The starting design is a nanobody (VHH) modelled against a RusA-like Holliday junction resolvase from Actinomycetes, where it sits mainly on one helix. Structures and outcomes alike are computed, with no experimental measurement behind them.

Target sequence: MTGHDLPGRHLVTLEVQGRPASYSSAAETPWKEAVRFAVAASGVLVVPRSPRFAVGIDFRTPAARNANEIWDLDNLVKPTLDALEGVFGFRQWKGSAQAADDRVDHLSASKRTVADGEPPGAIITIHVLGV

Starting nanobody: QVKLEESGGGLVQAGRSLRLSCAASEHIDDFSVMGWFRQAPGKERESVAVISLKRGPTSYADSVKGRFTISRDNAKKTLYLQMNSLKPEDTAVYYCAADPADELNEQSWGQGTQVTVSS

Co-folded model of the target and the binder:
Amino acid sequence: MTGHDLPGRHLVTLEVQGRPASYSSAAETPWKEAVRFAVAASGVLVVPRSPRFAVGIDFRTPAARNANEIWDLDNLVKPTLDALEGVFGFRQWKGSAQAADDRVDHLSASKRTVADGEPPGAIITIHVLGV
Amino acid sequence: QVKLEESGGGLVQAGRSLRLSCAASEHIDDFSVMGWFRQAPGKERESVAVISLKRGPTSYADSVKGRFTISRDNAKKTLYLQMNSLKPEDTAVYYCAADPADELNEQSWGQGTQVTVSS
């Protein structure tokens, strides 16, 4: 359940399925793909003109497999936001890829461990902020 | 620069079937996600069916579940949409789109193919 009190006008709520991944981990690529899949499934195709965004993220992490498995919240946020940059707008590039502008002005995030039988994933809520 | 071209649209009677094809200029297994989208006159473009090209999960709009099937042929660089039990409400321009595996590149879109379902 999302508990974020985000400013702005609701754009989309995404359900992402799959194991969340920390920044710079080997699992980062599959997680980013899951986020992009959820964006495509939502039908949000083009967000016009350089709007600003508020983002709420509620991670559901798997139970730790051992004492060394750590689910740092800020390290989960980074790959998730990176995968959302297509929603935030396109960048103009001279034939090469570069990091997209960060258009997120408000971020709220939480995490919890999955309940028994609950799949891991995230709920991502995106609002468009007024100028 | 990936180019996508849709084909297979046309006029068809309700209850019949069509198969749409989307030919890509590059190998499609290099993309993260591909999908079919549609826009009816006077309506916003909507997601119809989406597939994760690396792992294979699919997602369908509620209005087409059980009737439409998304699939792919990597050797032919082609994405398909099998549309069964067509209804007049399925009348729209259908677009193919691909999201690259590299988050720094833009989505690619086809020009669209018209599907018209008559009663």
């Amino acid at each position: 359940m999302t508990g974020h009190d985000l400013p702005g006008r609701h754009l989309v709520t995404l359900e992402v399925q799959g194991r969340p991944a920390s920044y710079s981990s080997a699992a980062e690529t599959p997680w980013k793909e899951a986020v992009r899949f959820a964006v495509a499934a939502s039908g949000v195709l083009v967000v016009p003109r350089s709007p600003r965004f508020a983002v709420g993220i509620d991670f559901r992490t798997p139970a730790a497999r051992n004492a060394n498995e750590i689910w740092d919240l800020d390290n989960l946020v980074k790959p998730t936001l990176d995968a959302l940059e297509g929603v935030f707008g396109f960048r103009q590039w001279k034939g090469s890829a570069q990091a997209a502008d960060d258009r997120v002005d408000h971020l709220s995030a939480s995490k919890r461990t999955v309940a028994d039988g609950e799949p891991p994933g995230a709920i991502i809520t995106i609002h468009v902020l007024g100028v | 620069q990936v180019k996508l071209e849709e084909s297979g649209g046309g006029l068809v009677q309700a209850g019949r079937s069509l198969r749409l094809s989307c030919a890509a200029s590059e190998h499609i297994d290099d993309f993260s996600v591909m999908g079919w989208f549609r826009q009816a006159p006077g309506k916003e473009r909507e997601s119809v069916a989406v597939i994760s090209l690396k792992r294979g999960p699919t997602s369908y709009a509620d209005s087409v579940k059980g009737r439409f099937t998304i699939s792919r042929d990597n050797a032919k660089k082609t994405l398909y949409l099998q549309m069964n039990s067509l209804k007049p409400e399925d009348t729209a321009v259908y677009y193919c789109a691909a999201d690259p595996a590299d988050e720094l590149n833009e989505q690619s879109w086809g020009q669209g193919t018209q599907v018209t379902v008559s009663s």

Numbering is sequential along each chain, not an antibody scheme, and mutations are always in the binder. V33 in CDR1 packs against target R36 and F37. In CDR2, V50, S52 and S59 surround target F37, while S52 and the K54 backbone hydrogen-bond to target E33. E103 in CDR3 forms salt bridges with target K32 and R36, and the binder's framework F37, R45 and W109 meet target L45 in a loop. Each variant is compared with the baseline, the best design so far.

What does S52D/L53P/D99S/L104I do to the starting design?

Result: Predicted affinity decreases. The variant has no reliable pose, so its contacts are unknown. Binder S52 donates or accepts a hydrogen bond at target E33 in the baseline, and an aspartate there may repel that acid. The other three positions only graze the target.

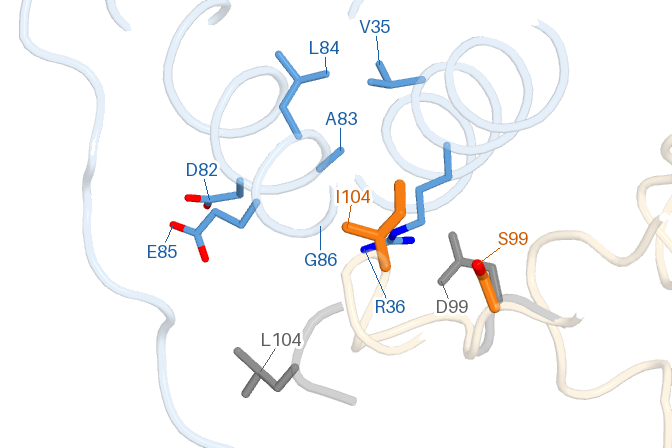
L104I and D99S overlaid on the baseline pose near target R36 and E85, with old side chains gray, new ones orange and target residues blue. Here and below, any dashes link polar atoms that lie close in one sampled model; the text follows the consensus of the predictions, so the two can differ.

How does S32H/V50Q/A101Y fare?

Result: It scores below the baseline and cannot be placed with confidence. Binder V50 lies against target F37 and A40, a nonpolar surface that may suit glutamine poorly. Positions 32 and 101 start with only marginal contact.

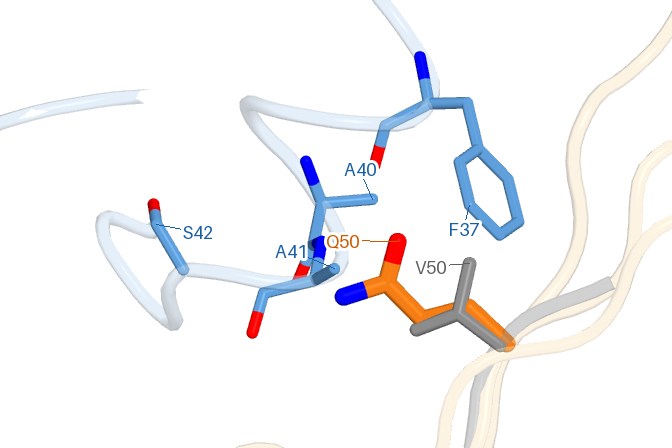
V50Q overlaid on the baseline pose, beside target F37, A40 and A41.

What follows from the CDR2 mutations S52Y/R55E/P57Y?

Result: They are predicted to be strongly deleterious, and no clear pose emerges. Tyrosine may be too bulky where binder S52 fits between target E33 and F37, and R55E puts a negative charge near E33.

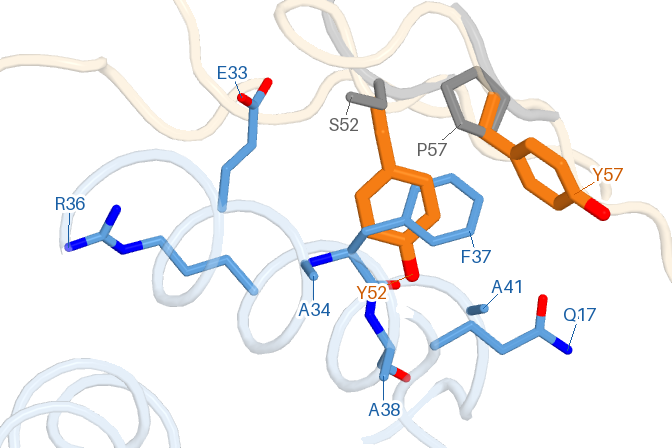
S52Y and P57Y overlaid on the baseline pose, near target E33, A34 and F37.

How does K54D/A101L/E103Q compare?

Result: The calculation disfavors it and leaves its placement uncertain. E103Q removes the charge that pairs with target K32 and R36, while K54D brings an acid toward target E33. Either could contribute.

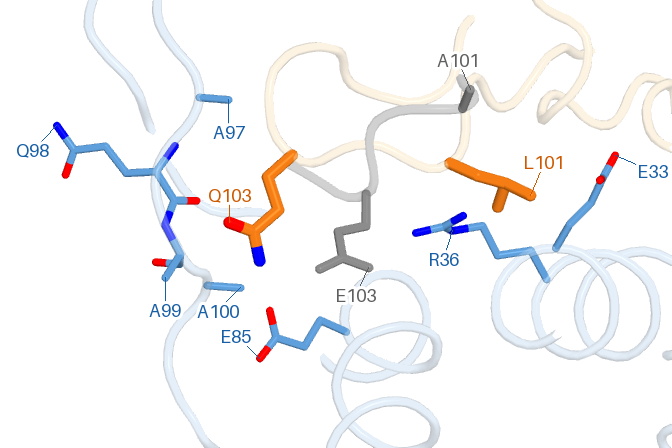
E103Q and A101L overlaid on the baseline pose, near target E33, R36 and E85.

What happens with S59R/E103D?

Result: This is a poorer predicted binder, without a dependable pose. Aspartate keeps the charge at binder 103 but may fall short of target K32 and R36. Arginine may also crowd target F37, which binder S59 contacts.

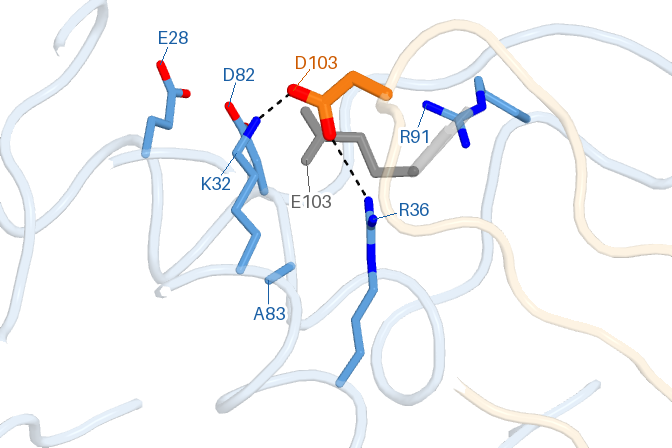
E103D with target K32, R36 and R91.

What is the effect of S32R/V50M/P57S/E106S?

Result: Predicted affinity decreases sharply, and the model finds no convincing arrangement. Of the four original residues, only V50 packs firmly, against target F37 and A40. Methionine may fit there less well, but its effect is not isolated.

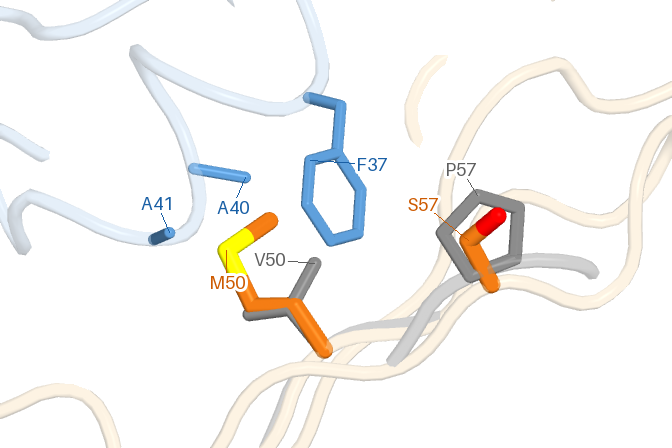
V50M and P57S overlaid on the baseline pose, near target F37, A40 and A41.

Where does P57R/E106Y rank?

Result: It scores above the starting design and becomes the baseline. Proline at binder 57 only brushes target F37, whereas arginine lies along A34 and F37. Binder Y106 packs against target A40 and hydrogen-bonds to its backbone, where glutamate has no steady contact.

The pose shifts, letting binder D102 form a salt bridge and a backbone hydrogen bond with target R36, which binder L104 also meets. Binder V33 loses target F37, and V50 loses A40. Wider coverage of the helix plausibly outweighs these losses.

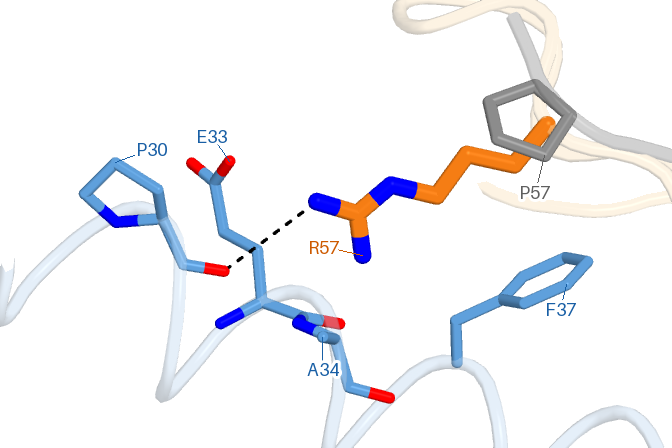
P57R with target E33, A34 and F37.

What does S52N/L104Y/N105G/Y106Q do?

Result: It is strongly disfavored by the calculation, with no trustworthy pose. It replaces the binder ring on target A40, the leucine on R36 and V39, and the serine on F37, so several contacts are at risk together.

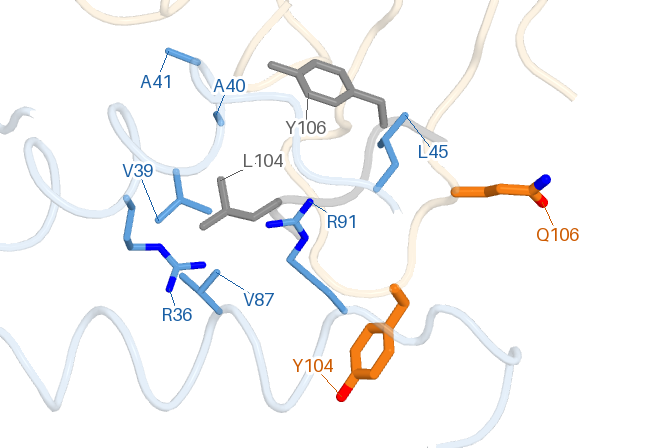
L104Y and Y106Q overlaid on the baseline pose, near target R36, V39 and A40.

How does V33F/Y106W/Q107N fare?

Result: It is predicted to be beneficial, and all three mutations carry forward. Binder F33 reaches target F37 as well as A40, where valine meets only A40. Binder W106 gives up the backbone hydrogen bond but spans target A40 and L45, while position 107 still makes no lasting contact.

Binder V50 trades target F37 for A40, and binder S47 loses a hydrogen bond to the target A41 backbone. The larger rings probably help by covering more nonpolar surface.

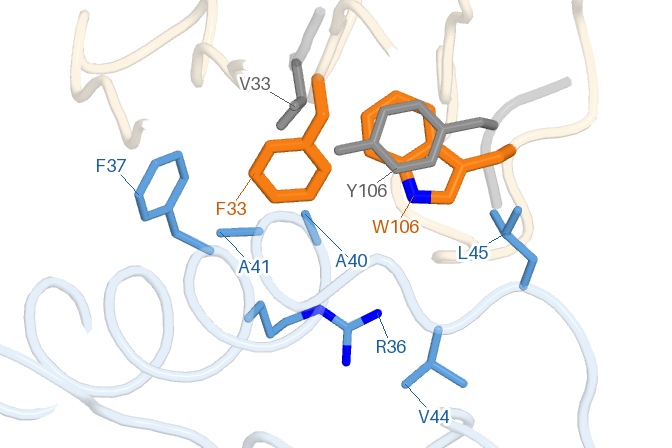
Y106W and V33F with target F37, A40 and L45.

What comes of the CDR3 mutations L104Y/N105V/W106Y?

Result: The variant scores far below the baseline. Binder L104 packs against target R36, V39, A40 and V87, but in the shifted pose tyrosine has no steady partner. Binder D102 also loses its backbone hydrogen bond to target R36. Binder V105 gains target G86, and Y106 exchanges target L45 for the A40 backbone hydrogen bond, apparently too little to compensate.

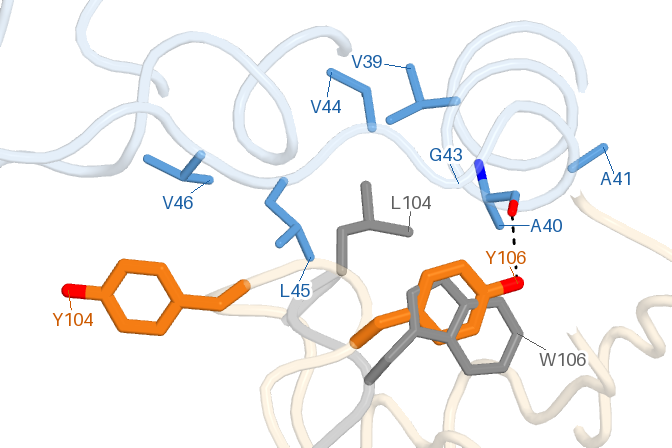
L104Y and W106Y with target V39, A40 and L45.

What is predicted for F33Q/S52I/T58R/S59G?

Result: It is a much poorer predicted binder, and its pose is unresolved. All four binder positions border target F37 in the baseline. Trading the ring at 33 for a polar amide may weaken that packing, though the others could matter too.

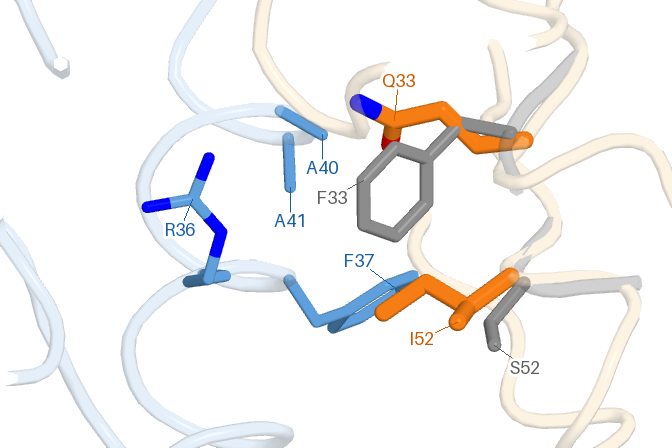
F33Q and S52I overlaid on the baseline pose, near target R36, F37 and A40.

How does D29S/L104Y/W106Y compare?

Result: Predicted affinity falls steeply, and no firm pose is found. Binder D29 in CDR1 has no regular target contact, so the likelier cost is replacing L104 and W106, which both cover target A40.

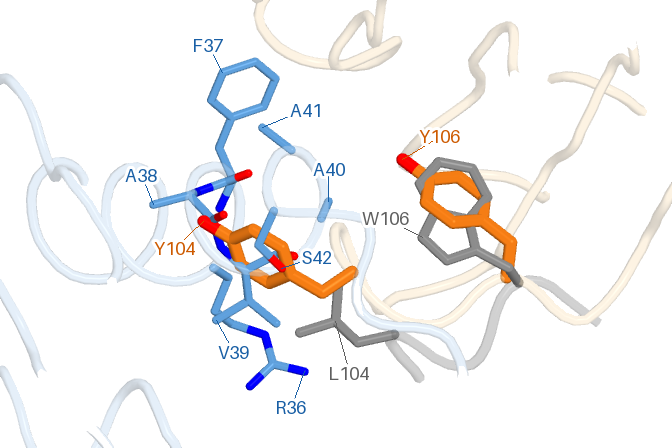
L104Y and W106Y overlaid on the baseline pose, near target R36, V39 and A40.

What does F33M/R57I/S59D/L104F bring?

Result: The calculation heavily disfavors it and cannot settle on a placement. Three of the positions contact target F37, and binder R57 also hydrogen-bonds to the target Q17 backbone, which an isoleucine side chain cannot do. No single cause can be picked out.

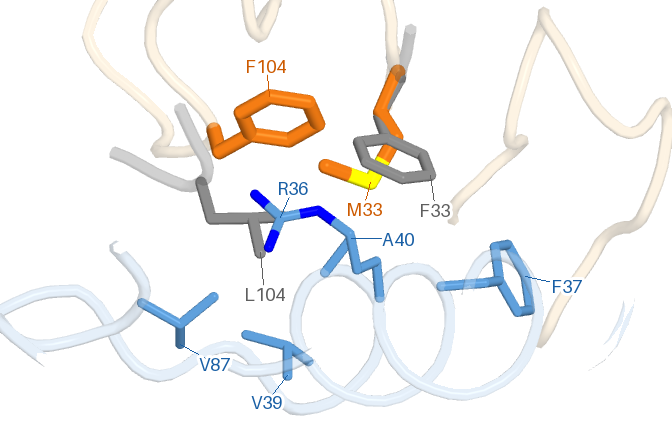
L104F and F33M overlaid on the baseline pose, near target R36, F37 and V87.

Where does T58I/L104Y/W106Y rank?

Result: Far below the baseline, with an uncertain pose. Binder T58 only skims target F37, so suspicion again falls on the loss of L104 and W106 packing in this background.

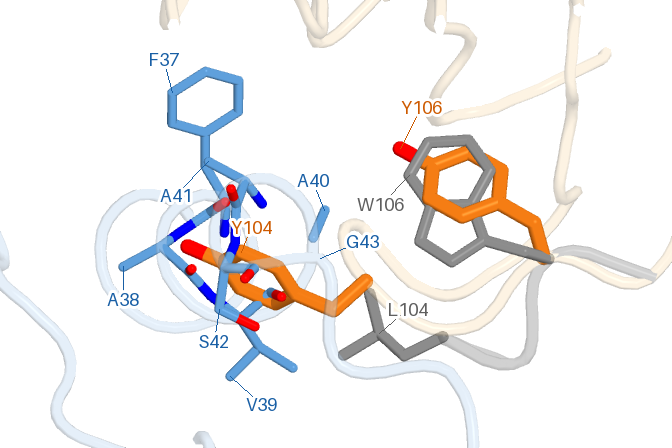
L104Y and W106Y overlaid on the baseline pose, near target V39, A40 and A41.

What happens with D99I/L104Y/N105V/W106Y?

Result: Predicted affinity increases, making this the baseline. The pose shifts, and binder Y104 now packs against target R36, E85 and F90. Binder V105 gains target V46 and G86, while Y106 leaves target L45 but keeps A40 and hydrogen-bonds to its backbone. Binder S47 regains the target A41 backbone. Binder D102 loses its packing and backbone bond with target R36, and binder F37 leaves target L45.

Only D99I separates this variant from the strongly disfavored L104Y/N105V/W106Y, so it is decisive in this combination. Yet I99 merely grazes target A40, and its contacts do not explain the reversal. Replacing the charge with a nonpolar side chain may let CDR3 settle differently.

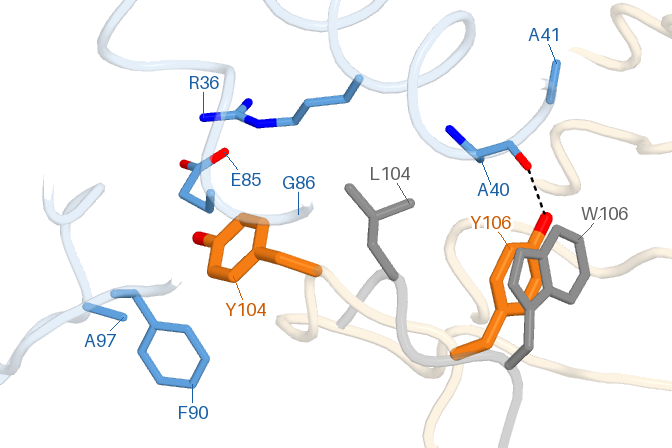
L104Y and W106Y with target R36, A40, E85 and F90.

What is the effect of F33L/T58S?

Result: It is predicted to be highly deleterious. Binder F33 spans target E33, R36, F37 and A40, whereas leucine keeps only F37. Position 58 stays marginal, so losing the broad ring is the likelier cause.

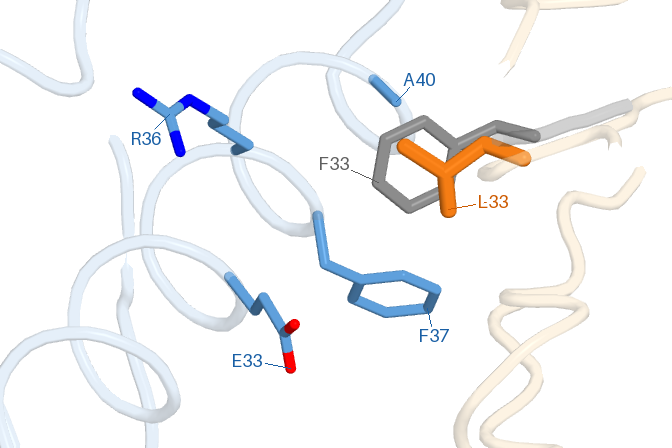
F33L with target E33, R36, F37 and A40.

How does V50W/Y104H fare?

Result: It scores far below the baseline. Binder W50 adds target F37 to its A40 and A41 contacts, and binder R45 gains a hydrogen bond to the target G43 backbone. However, H104 loses target R36 and E85 and hardly reaches F90. The smaller ring probably leaves that site underfilled, though tryptophan may share the cost.

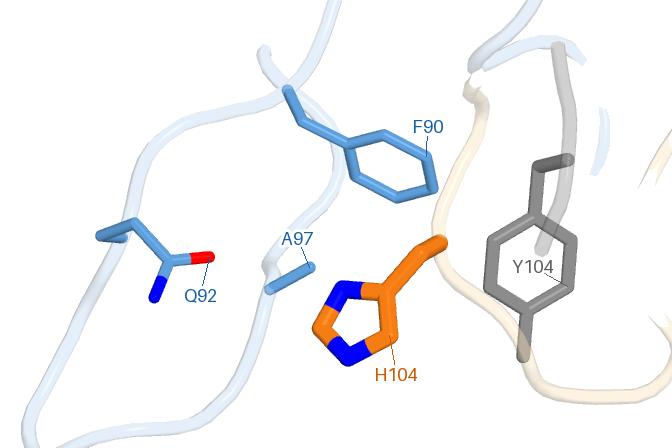
Y104H near target F90, Q92 and A97, with the baseline binder overlaid on the variant's pose.

The best design carries V33F/P57R/D99I/L104Y/N105V/E106Y/Q107N relative to the start. It is a far better predicted binder, with moderate confidence in its modelled interface.

Final nanobody: QVKLEESGGGLVQAGRSLRLSCAASEHIDDFSFMGWFRQAPGKERESVAVISLKRGRTSYADSVKGRFTISRDNAKKTLYLQMNSLKPEDTAVYYCAAIPADEYVYNSWGQGTQVTVSS

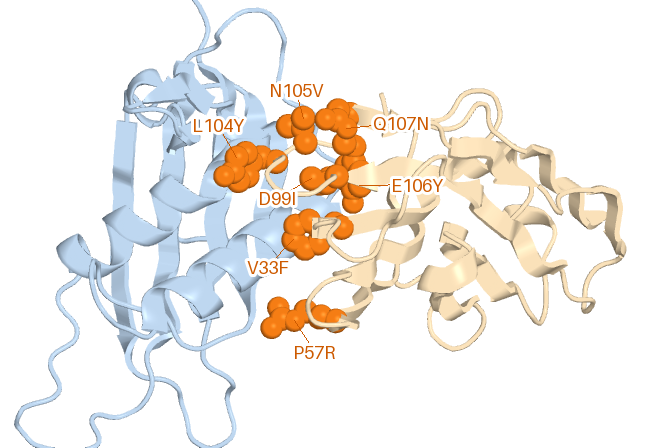
The whole final complex, with the target pale blue, the binder pale orange and side chains that differ from the start as orange spheres.

The predictions favor broad coverage of the target helix from E33 to A41. Phenylalanine at binder 33 spans much of it, helped by a compact valine at 50, serines at 52 and 59, and arginine at 57 lying against target F37. Binder S52 hydrogen-bonds to target E33, and binder S47 to the A41 backbone.

In CDR3, they favor an aromatic residue at 106 over target A40, tyrosine at 104 reaching target R36, E85 and F90, and valine at 105 against target V46 and G86. That arrangement is favored only together with isoleucine at 99.

The changes to avoid are smaller or polar side chains at binder 33, histidine at 104, tyrosine at 104 while D99 remains, new acids near target E33, and replacements of binder V50 or S52. Each appears only in disfavored variants, but always alongside other mutations, so these cautions remain inferences.